# Replacements in a minibinder against SecB

A glutamine on a helix of the protein-export protein SecB, from Pseudomonadota, lay against the sheet of a 92-residue minibinder, meeting both serines and aromatic rings. Nearby, the binder's fifth strand paired with a SecB strand through backbone hydrogen bonds.

Target sequence: MAEEQKKTFQLQRVYLKDTSFECPGAPDIFLQEWKPKMNVQLNSAARRLGEGNEYEVEITVTVTAKSEDEQKTFYLVEVKQAGIFTIAGIEGEEREQLLGAYCPNLLFPYAREVVSDLVAKGSFPQMLLQPINFEALYLQQREQQQAGAATVQ

Starting binder: QRFIELEKGEAFAEISDLEPGDTVLFLLVSKNLDLTAFIIKEGDTYIVSASRDDRKEDELHYFYFFSDNLQAAVEVFRETAREFEEIIERDQ

Predicted structure:
Amino acid sequence: MAEEQKKTFQLQRVYLKDTSFECPGAPDIFLQEWKPKMNVQLNSAARRLGEGNEYEVEITVTVTAKSEDEQKTFYLVEVKQAGIFTIAGIEGEEREQLLGAYCPNLLFPYAREVVSDLVAKGSFPQMLLQPINFEALYLQQREQQQAGAATVQ
Amino acid sequence: QRFIELEKGEAFAEISDLEPGDTVLFLLVSKNLDLTAFIIKEGDTYIVSASRDDRKEDELHYFYFFSDNLQAAVEVFRETAREFEEIIERDQ
Repeated sequence: MAEEQKKTFQLQRVYLKDTSFECPGAPDIFLQEWKPKMNVQLNSAARRLGEGNEYEVEITVTVTAKSEDEQKTFYLVEVKQAGIFTIAGIEGEEREQLLGAYCPNLLFPYAREVVSDLVAKGSFPQMLLQPINFEALYLQQREQQQAGAATVQ
Repeated sequence: QRFIELEKGEAFAEISDLEPGDTVLFLLVSKNLDLTAFIIKEGDTYIVSASRDDRKEDELHYFYFFSDNLQAAVEVFRETAREFEEIIERDQ
């Protein structure tokens, strides 16, 4: 088998690992004017499964909606969405880019749907997460790492 | 465009008046770990971006926080830097 034919990238499984939705101020919070301050947090973790070519990538999306003065919480929603990927014949920086950018980007729409669904179930206005440019975020991280290392001299 | 690099113990410096193109960076490196955090502004959104590359455990973690509130983003950045200092100390 030629080594070029060994380059493989394939999604094997997509799964929801965990969800939570909290509305700590219910029912009184529903009397508040809906002028939310929204915060979005995203975690991405990639790890190799055993010694083969399988990797789990997990993203955690956390959305917090607070009152305009940020003293009260409308809701907190958290979603852990994961996938198992085969990555073979791809090494180094190219593999890191797949794990750090491409895989999270592939998983994000699944997590976005779950967030929207849970927020609607909480009787709150529709929440649609904005698209995230994972490639740009990944490149910014790499660039800042290089800039910091260069200035340490 | 301002580029400010903070050292260990400096993550709590005053951060105000962040404009597009400005960067505040916090970086810790050890034998096994690269820990990078920075805060920037894109449009009307403040972004805290962080990574943890653990060479010993072969793990790669990315973290992003998005808010239109500078104070909230600064607090997240400081918390991330604090966590990174704890992680690097445990690795020593």

Nothing here was measured: the structures and the effects on binding are a prediction model's presumably reasonable guesses. Each mutant was compared with its parent, the best design up to that point, and all replacements were in the binder.

## Y62F

Binder Tyr62, on the fifth strand, paired its backbone with SecB Ser44 and rested against Gly100, Tyr138 and Gln141. Phenylalanine was predicted to boost binding, and this mutant became the parent.

Phe62 kept those contacts and added SecB Arg142, which also formed a salt bridge with binder Asp53. Removing the hydroxyl may have let the ring settle against the helices without burying a polar group.

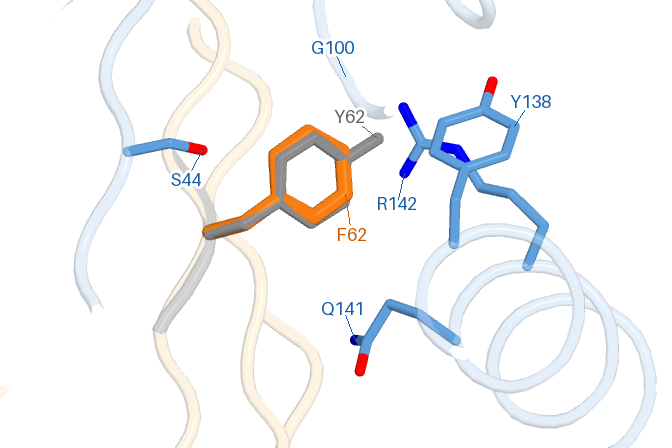
Y62F, with the old side chain in gray, the new one in orange, and SecB Ser44, Gly100, Tyr138, Gln141 and Arg142 in blue. Throughout, dashed lines are the polar contacts of just the one model drawn; the text counts only contacts that most of the models share.

## F62L and F63Y

In the parent, Phe62 touched SecB Gly100, Tyr138, Gln141 and Arg142, while binder Phe63 lay on target Gln41. Predicted affinity fell sharply with the two replacements.

Tyr63 still met SecB Gln41, but the Leu62 side chain reached only Gly100. The lost ring at 62 was the likelier cause, although neither replacement was tested alone.

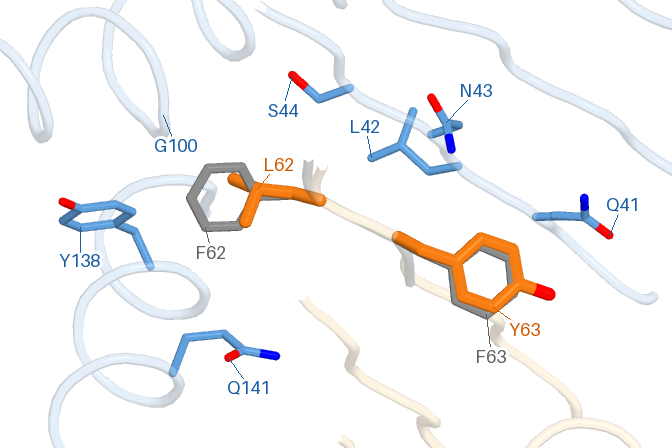
F62L and F63Y beside SecB Gln41, Ser44, Gly100, Tyr138 and Gln141.

## L60V and F62V

Valines replaced binder Leu60, which contacted SecB Glu96 and Leu99, and Phe62, which bridged the target helices. The pair was expected to reduce affinity.

Both backbones stayed paired, but Val60 lost SecB Glu96 and Val62 lost all the ring's packing. Valine suits strands, yet was probably too short here.

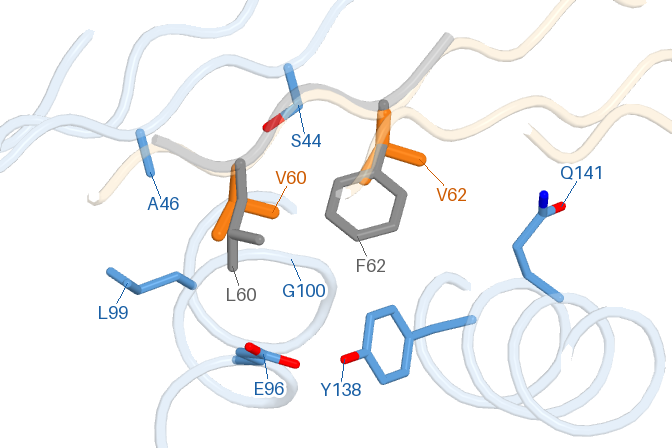
L60V and F62V with SecB Glu96, Leu99, Gly100, Tyr138 and Gln141.

## D58Y and F62Y

Binder Asp58 only grazed SecB Ala46, Arg47 and Arg48, whereas Phe62 sat against the helices. Tyrosine at both positions was computed to be strongly unfavorable.

Restoring Tyr62 removed that position's contact with SecB Arg142, along with the salt bridge from binder Asp53, which probably accounted for some of the drop. Tyr58 remained marginal, so the contacts did not explain any further cost.

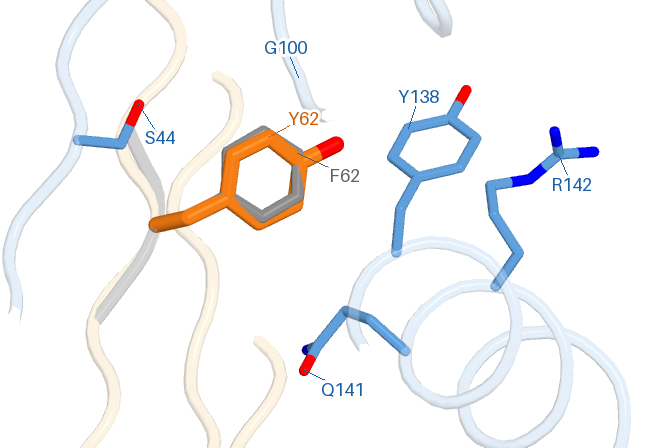
F62Y among SecB Ser44, Gly100, Tyr138, Gln141 and Arg142.

## A50T and F62Q

This mutant changed binder Ala50, in faint contact with SecB Gln141, together with the helix-bridging Phe62. It was predicted to diminish binding greatly.

Thr50 added little contact. Gln62 hydrogen-bonded to SecB Gln141 and the Gly100 backbone but left Tyr138 and Arg142. Polar bonds apparently could not substitute for a broad nonpolar ring, though the threonine may also have contributed.

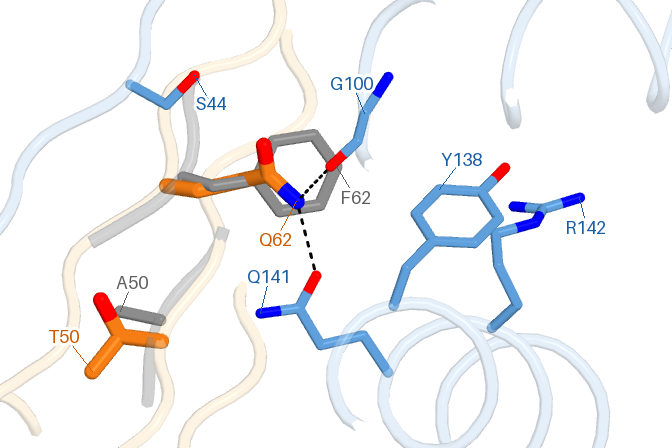
A50T and F62Q near SecB Gly100, Tyr138, Gln141 and Arg142.

## T23I and F65A

Binder Thr23, on the second strand, hardly reached SecB Gln144, and Phe65, on the fifth, lay against target Asn39. Replacing both left predicted affinity about the same, and the parent was retained.

Ile23 made contact with SecB Gln144, while Ala65 lost Asn39 and only skimmed Val40 and Gln41. Either the effects offset each other or neither mattered much.

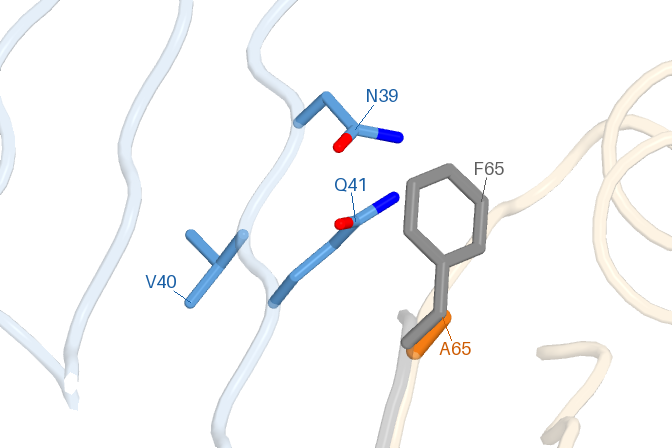
F65A opposite SecB Asn39, Val40 and Gln41.

## E59Y and F65H

Along the paired strands, binder Glu59 leaned on SecB Arg47 and binder Phe65 on Asn39. A large loss of affinity was expected from this double replacement.

The binder shifted on the target. Tyr59 now met SecB Lys35 and Pro36, and His65 hydrogen-bonded to Asn39 while pairing its backbone with Val40 and Leu42. The altered strand pairing probably fitted less well, but could not be assigned to either replacement.

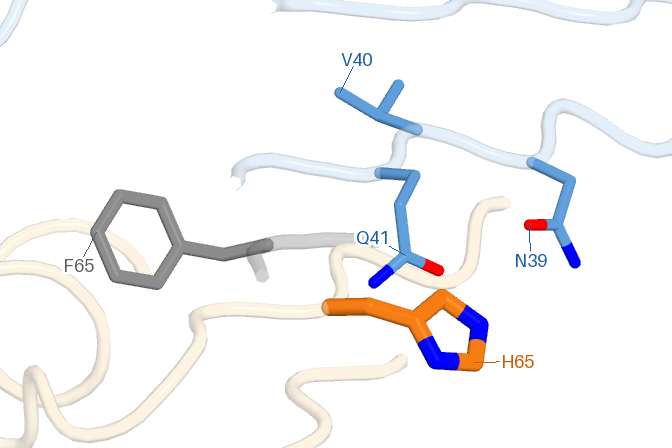
F65H with SecB Asn39, Val40 and Gln41, the old binder superimposed on the new pose.

## D53N and L60I

Binder Asp53, on the fourth strand, formed a salt bridge with SecB Arg142 but also sat near the like charge of Glu96. Binder Leu60 touched target Glu96 and Leu99. Together, the replacements were computed to be unfavorable.

Asn53 found no stable partner, Ile60 kept only its backbone bond to SecB Ala46, and binder Phe62 lost Arg142. Relief of the repulsion seemingly did not repay the lost salt bridge and packing.

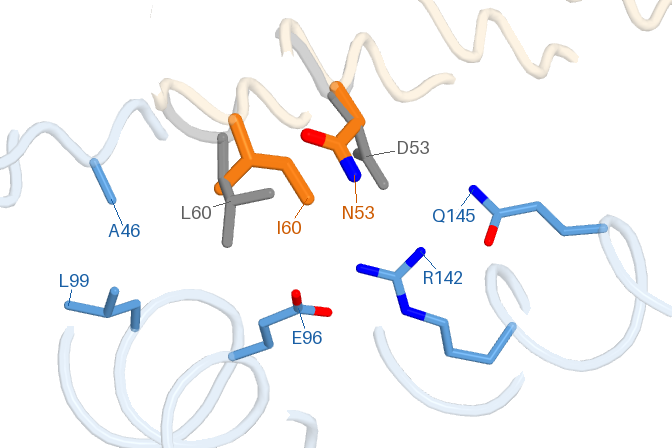
D53N and L60I with SecB Ala46, Glu96, Leu99 and Arg142.

## E5V and F63L

On the first strand, binder Glu5 merely brushed SecB Gly148, Thr151 and Val152; on the fifth, Phe63 contacted target Gln41. These replacements were expected to enhance affinity, and both were carried forward with Y62F in the new parent.

Val5 nestled against SecB Thr151 and Val152, and Leu63 reached Asn43 as well as Gln41. Binder Phe3 and Glu7 also gained contacts along that helix. A small nonpolar residue plausibly suited the helix end better than a charged one, though the share of each replacement was unknown.

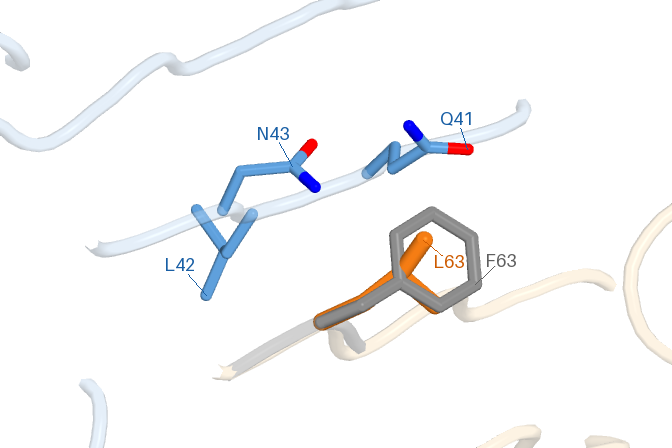
F63L across from SecB Gln41, Leu42 and Asn43.

## T36V and F66Y

Binder Thr36, on the third strand, hydrogen-bonded to SecB Gln145 and, through its backbone, Gln141. Binder Phe66 covered target Leu42 and Leu137. With both replaced, predicted affinity fell steeply.

Val36 still touched SecB Gln145 but made neither bond, and Tyr66 retained only its backbone pairing with Val40. Removing a hydroxyl from a polar site and adding one at a nonpolar site could each have been costly.

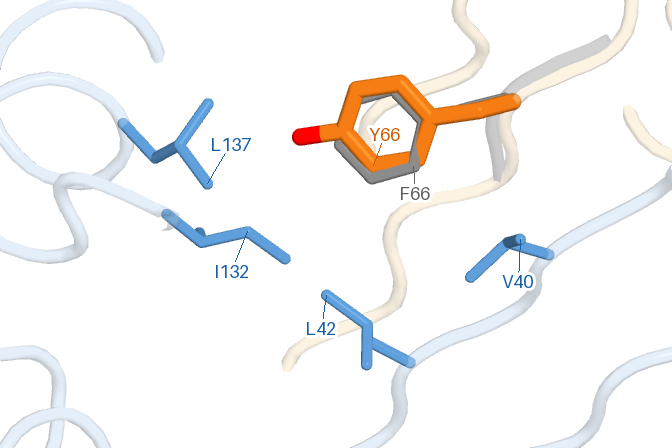
F66Y near SecB Val40, Leu42, Ile132 and Leu137.

## A50P

In this parent, the backbone of Ala50, on the fourth strand, hydrogen-bonded to SecB Gln141. Proline was predicted to diminish binding severely.

That bond survived, but binder Phe3 lost SecB Ala147 and Gly148, and binder Val5 lost Thr151. Proline lacks an amide hydrogen and restricts the backbone, so it may have distorted the sheet facing the helix.

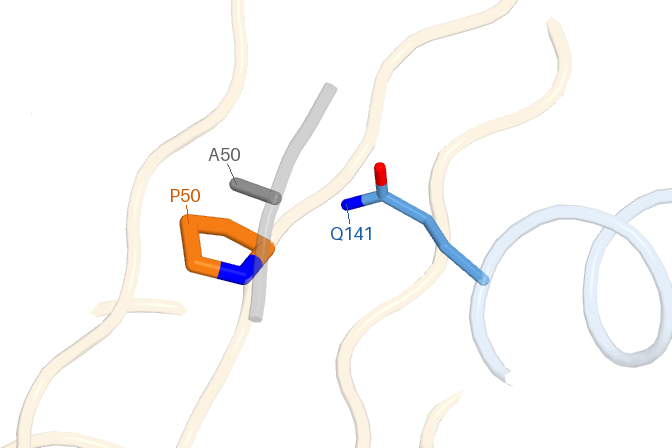
A50P next to SecB Gln141.

## V5T and Y64S

Binder Val5 lay against SecB Thr151 and Val152, and binder Tyr64 against Leu42 and Leu137. The mutant was computed to be highly unfavorable.

Thr5 scarcely touched SecB Thr151, and Ser64 kept just its backbone bond to Leu42. Packing was thus lost at separate patches, and either loss could have driven the result.

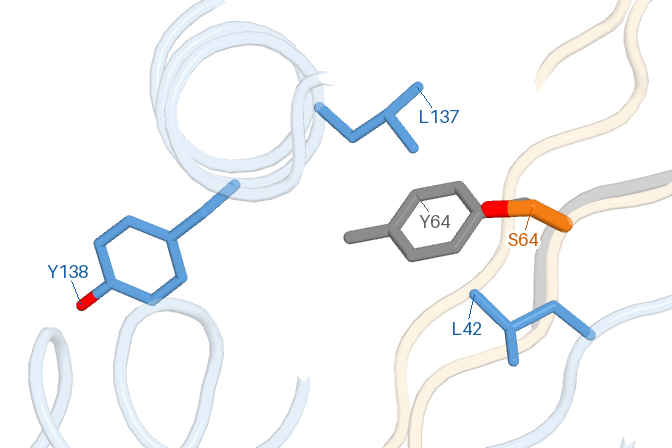
Y64S with SecB Leu42, Leu137 and Tyr138.

## L60Y and V76L

Binder Leu60 rested on SecB Glu96, while Val76, in the binder's helix, lay at the fringe of target Gln41. Enlarging both was expected to reduce affinity.

Leu76 stayed peripheral. Tyr60 reached SecB Gly100 and Tyr138, and binder Phe62 lost Tyr138, suggesting that the rings at 60 and 62 competed for space.

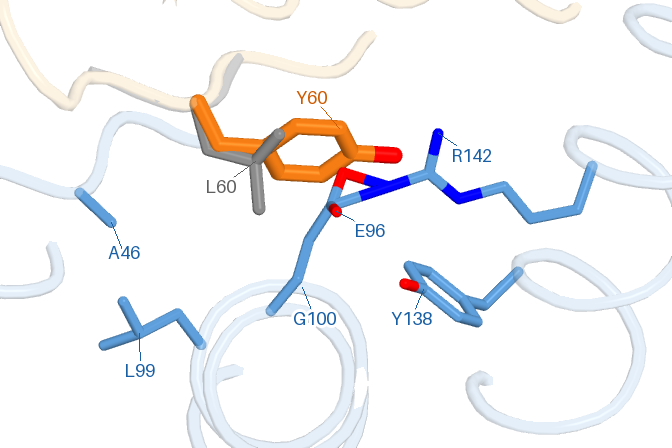
L60Y among SecB Glu96, Leu99, Gly100, Tyr138 and Arg142.

## D68E

Asp68, in a binder loop, formed a salt bridge with SecB Lys37. Glutamate was computed to be roughly neutral and was not kept.

Glu68 made only glancing contact with that lysine, while binder Asn69 gained packing against target Glu70. The salt bridge probably contributed little, as is common where water can surround both charges.

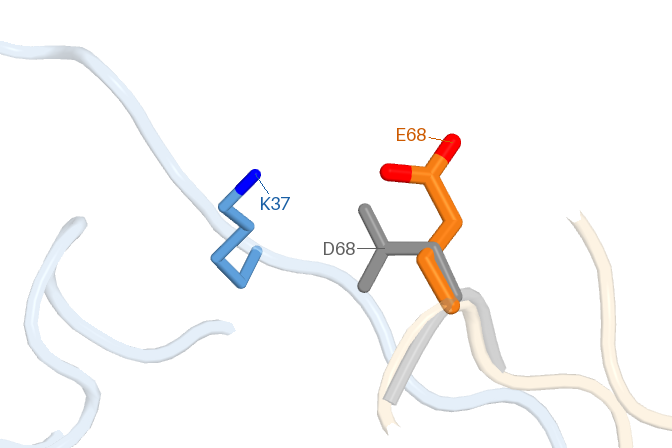
D68E beside SecB Lys37.

## Y64I

Binder Tyr64 spanned Leu42 on the SecB strand and Leu137 on its helix. Isoleucine alone caused a large fall in predicted affinity.

Ile64 preserved the backbone pairing and the contact with SecB Leu137, but its side chain no longer met Leu42. As serine had also lost this contact, the position seemed to need the reach of a ring, beyond simple hydrophobicity.

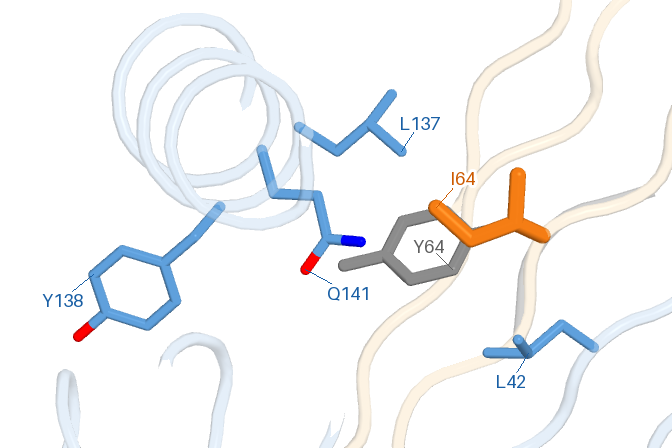
Y64I with SecB Leu42, Leu137, Tyr138 and Gln141.

## F38V

From the third strand, binder Phe38 lay across SecB Gln140, Gln141 and Gln144. Valine there was predicted to diminish binding.

Val38 reached only SecB Gln144, and binder Thr36, Ser49 and Ala50 lost their hydrogen bonds to target Gln141. The ring may have both covered the glutamines and held Gln141 in place for its partners.

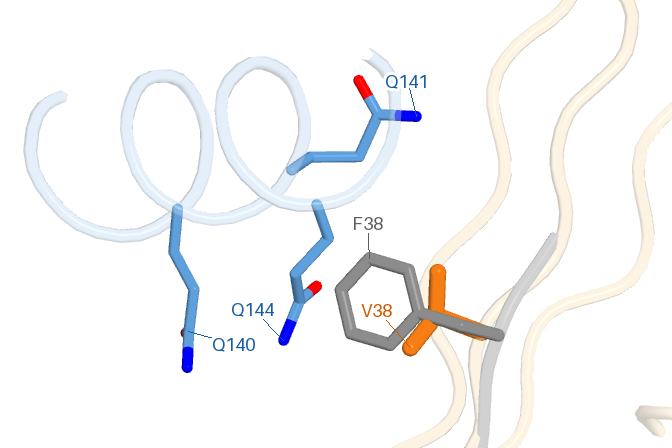
F38V facing SecB Gln140, Gln141 and Gln144.

## T23V

Binder Thr23, just within reach of SecB Gln144, was replaced on its own. Predicted affinity was essentially unchanged, so the parent stayed.

Val23 settled against that glutamine, as isoleucine had, and no other contact changed. Extra packing at this spot appeared to be worth little.

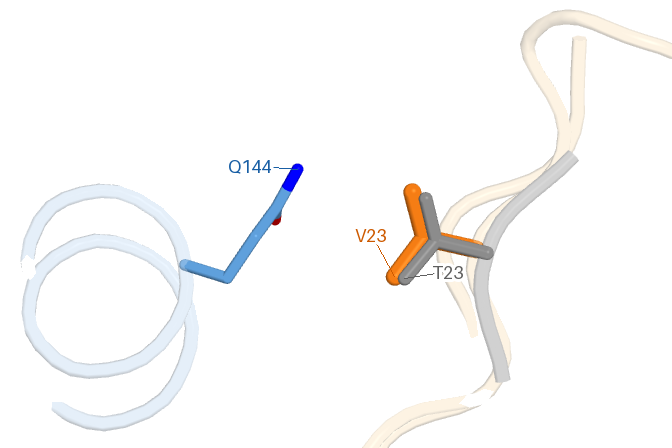
T23V next to SecB Gln144.

## F62I

The parent's Phe62 still contacted SecB Gly100, Tyr138, Gln141 and Arg142. Isoleucine was computed to be unfavorable.

Ile62 held SecB Gly100 and Tyr138 but lost Gln141 and Arg142, and binder Ser51 also parted from Gln141. Like leucine and valine, it probably could not cover the surface that the flat ring did.

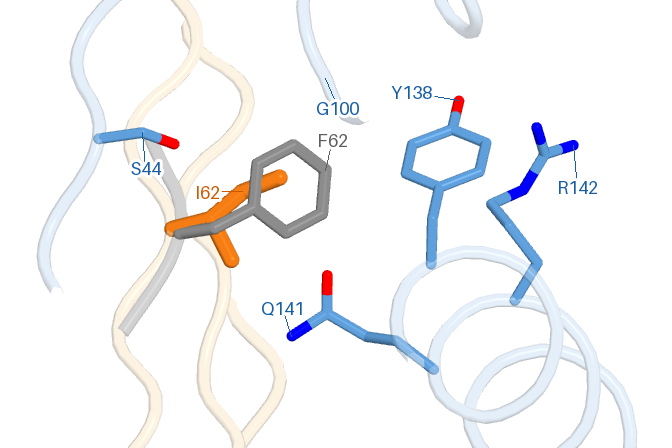
F62I among SecB Ser44, Gly100, Tyr138, Gln141 and Arg142.

## Y62F, E5V and F63L together

The best design overall carried Y62F, E5V and F63L. Its predicted affinity was far above that of the starting binder, and its interface was modelled with confidence.

Final binder: QRFIVLEKGEAFAEISDLEPGDTVLFLLVSKNLDLTAFIIKEGDTYIVSASRDDRKEDELHFLYFFSDNLQAAVEVFRETAREFEEIIERDQ

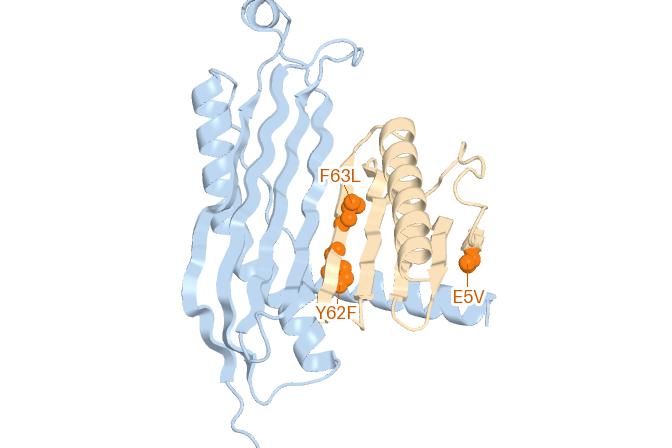
The whole final complex, with SecB in pale blue, the binder in pale orange, and the side chains that differ from the start as orange spheres.

## What SecB wants from a binder

The predictions favored a strand whose positions 60, 62, 64 and 66 paired with SecB Ala46, Ser44, Leu42 and Val40 and sent large side chains toward the target helices. Phenylalanine did best at 62, ahead of tyrosine and isoleucine in single replacements, and Tyr64 bridged SecB Leu42 and Leu137. Double mutants gave less direct support for binder Leu60 and Phe66.

Across the rest of the binder's sheet, the models preferred aromatic Phe38 over the target's glutamines, with hydrogen bonds from Thr36, Ser49, Ala50 and Ser51 and an acidic Asp53 near SecB Arg142. Nonpolar Val5 and Leu63 were favored as a pair, while binder positions 23 and 68 tolerated the changes tried.

The predictions argued against shrinking the rings at binder positions 38, 62 and 64 or putting proline at 50. With less certainty, they also disfavored a ring at 60, a hydroxyl at 66, and replacements that shifted the strand pairing.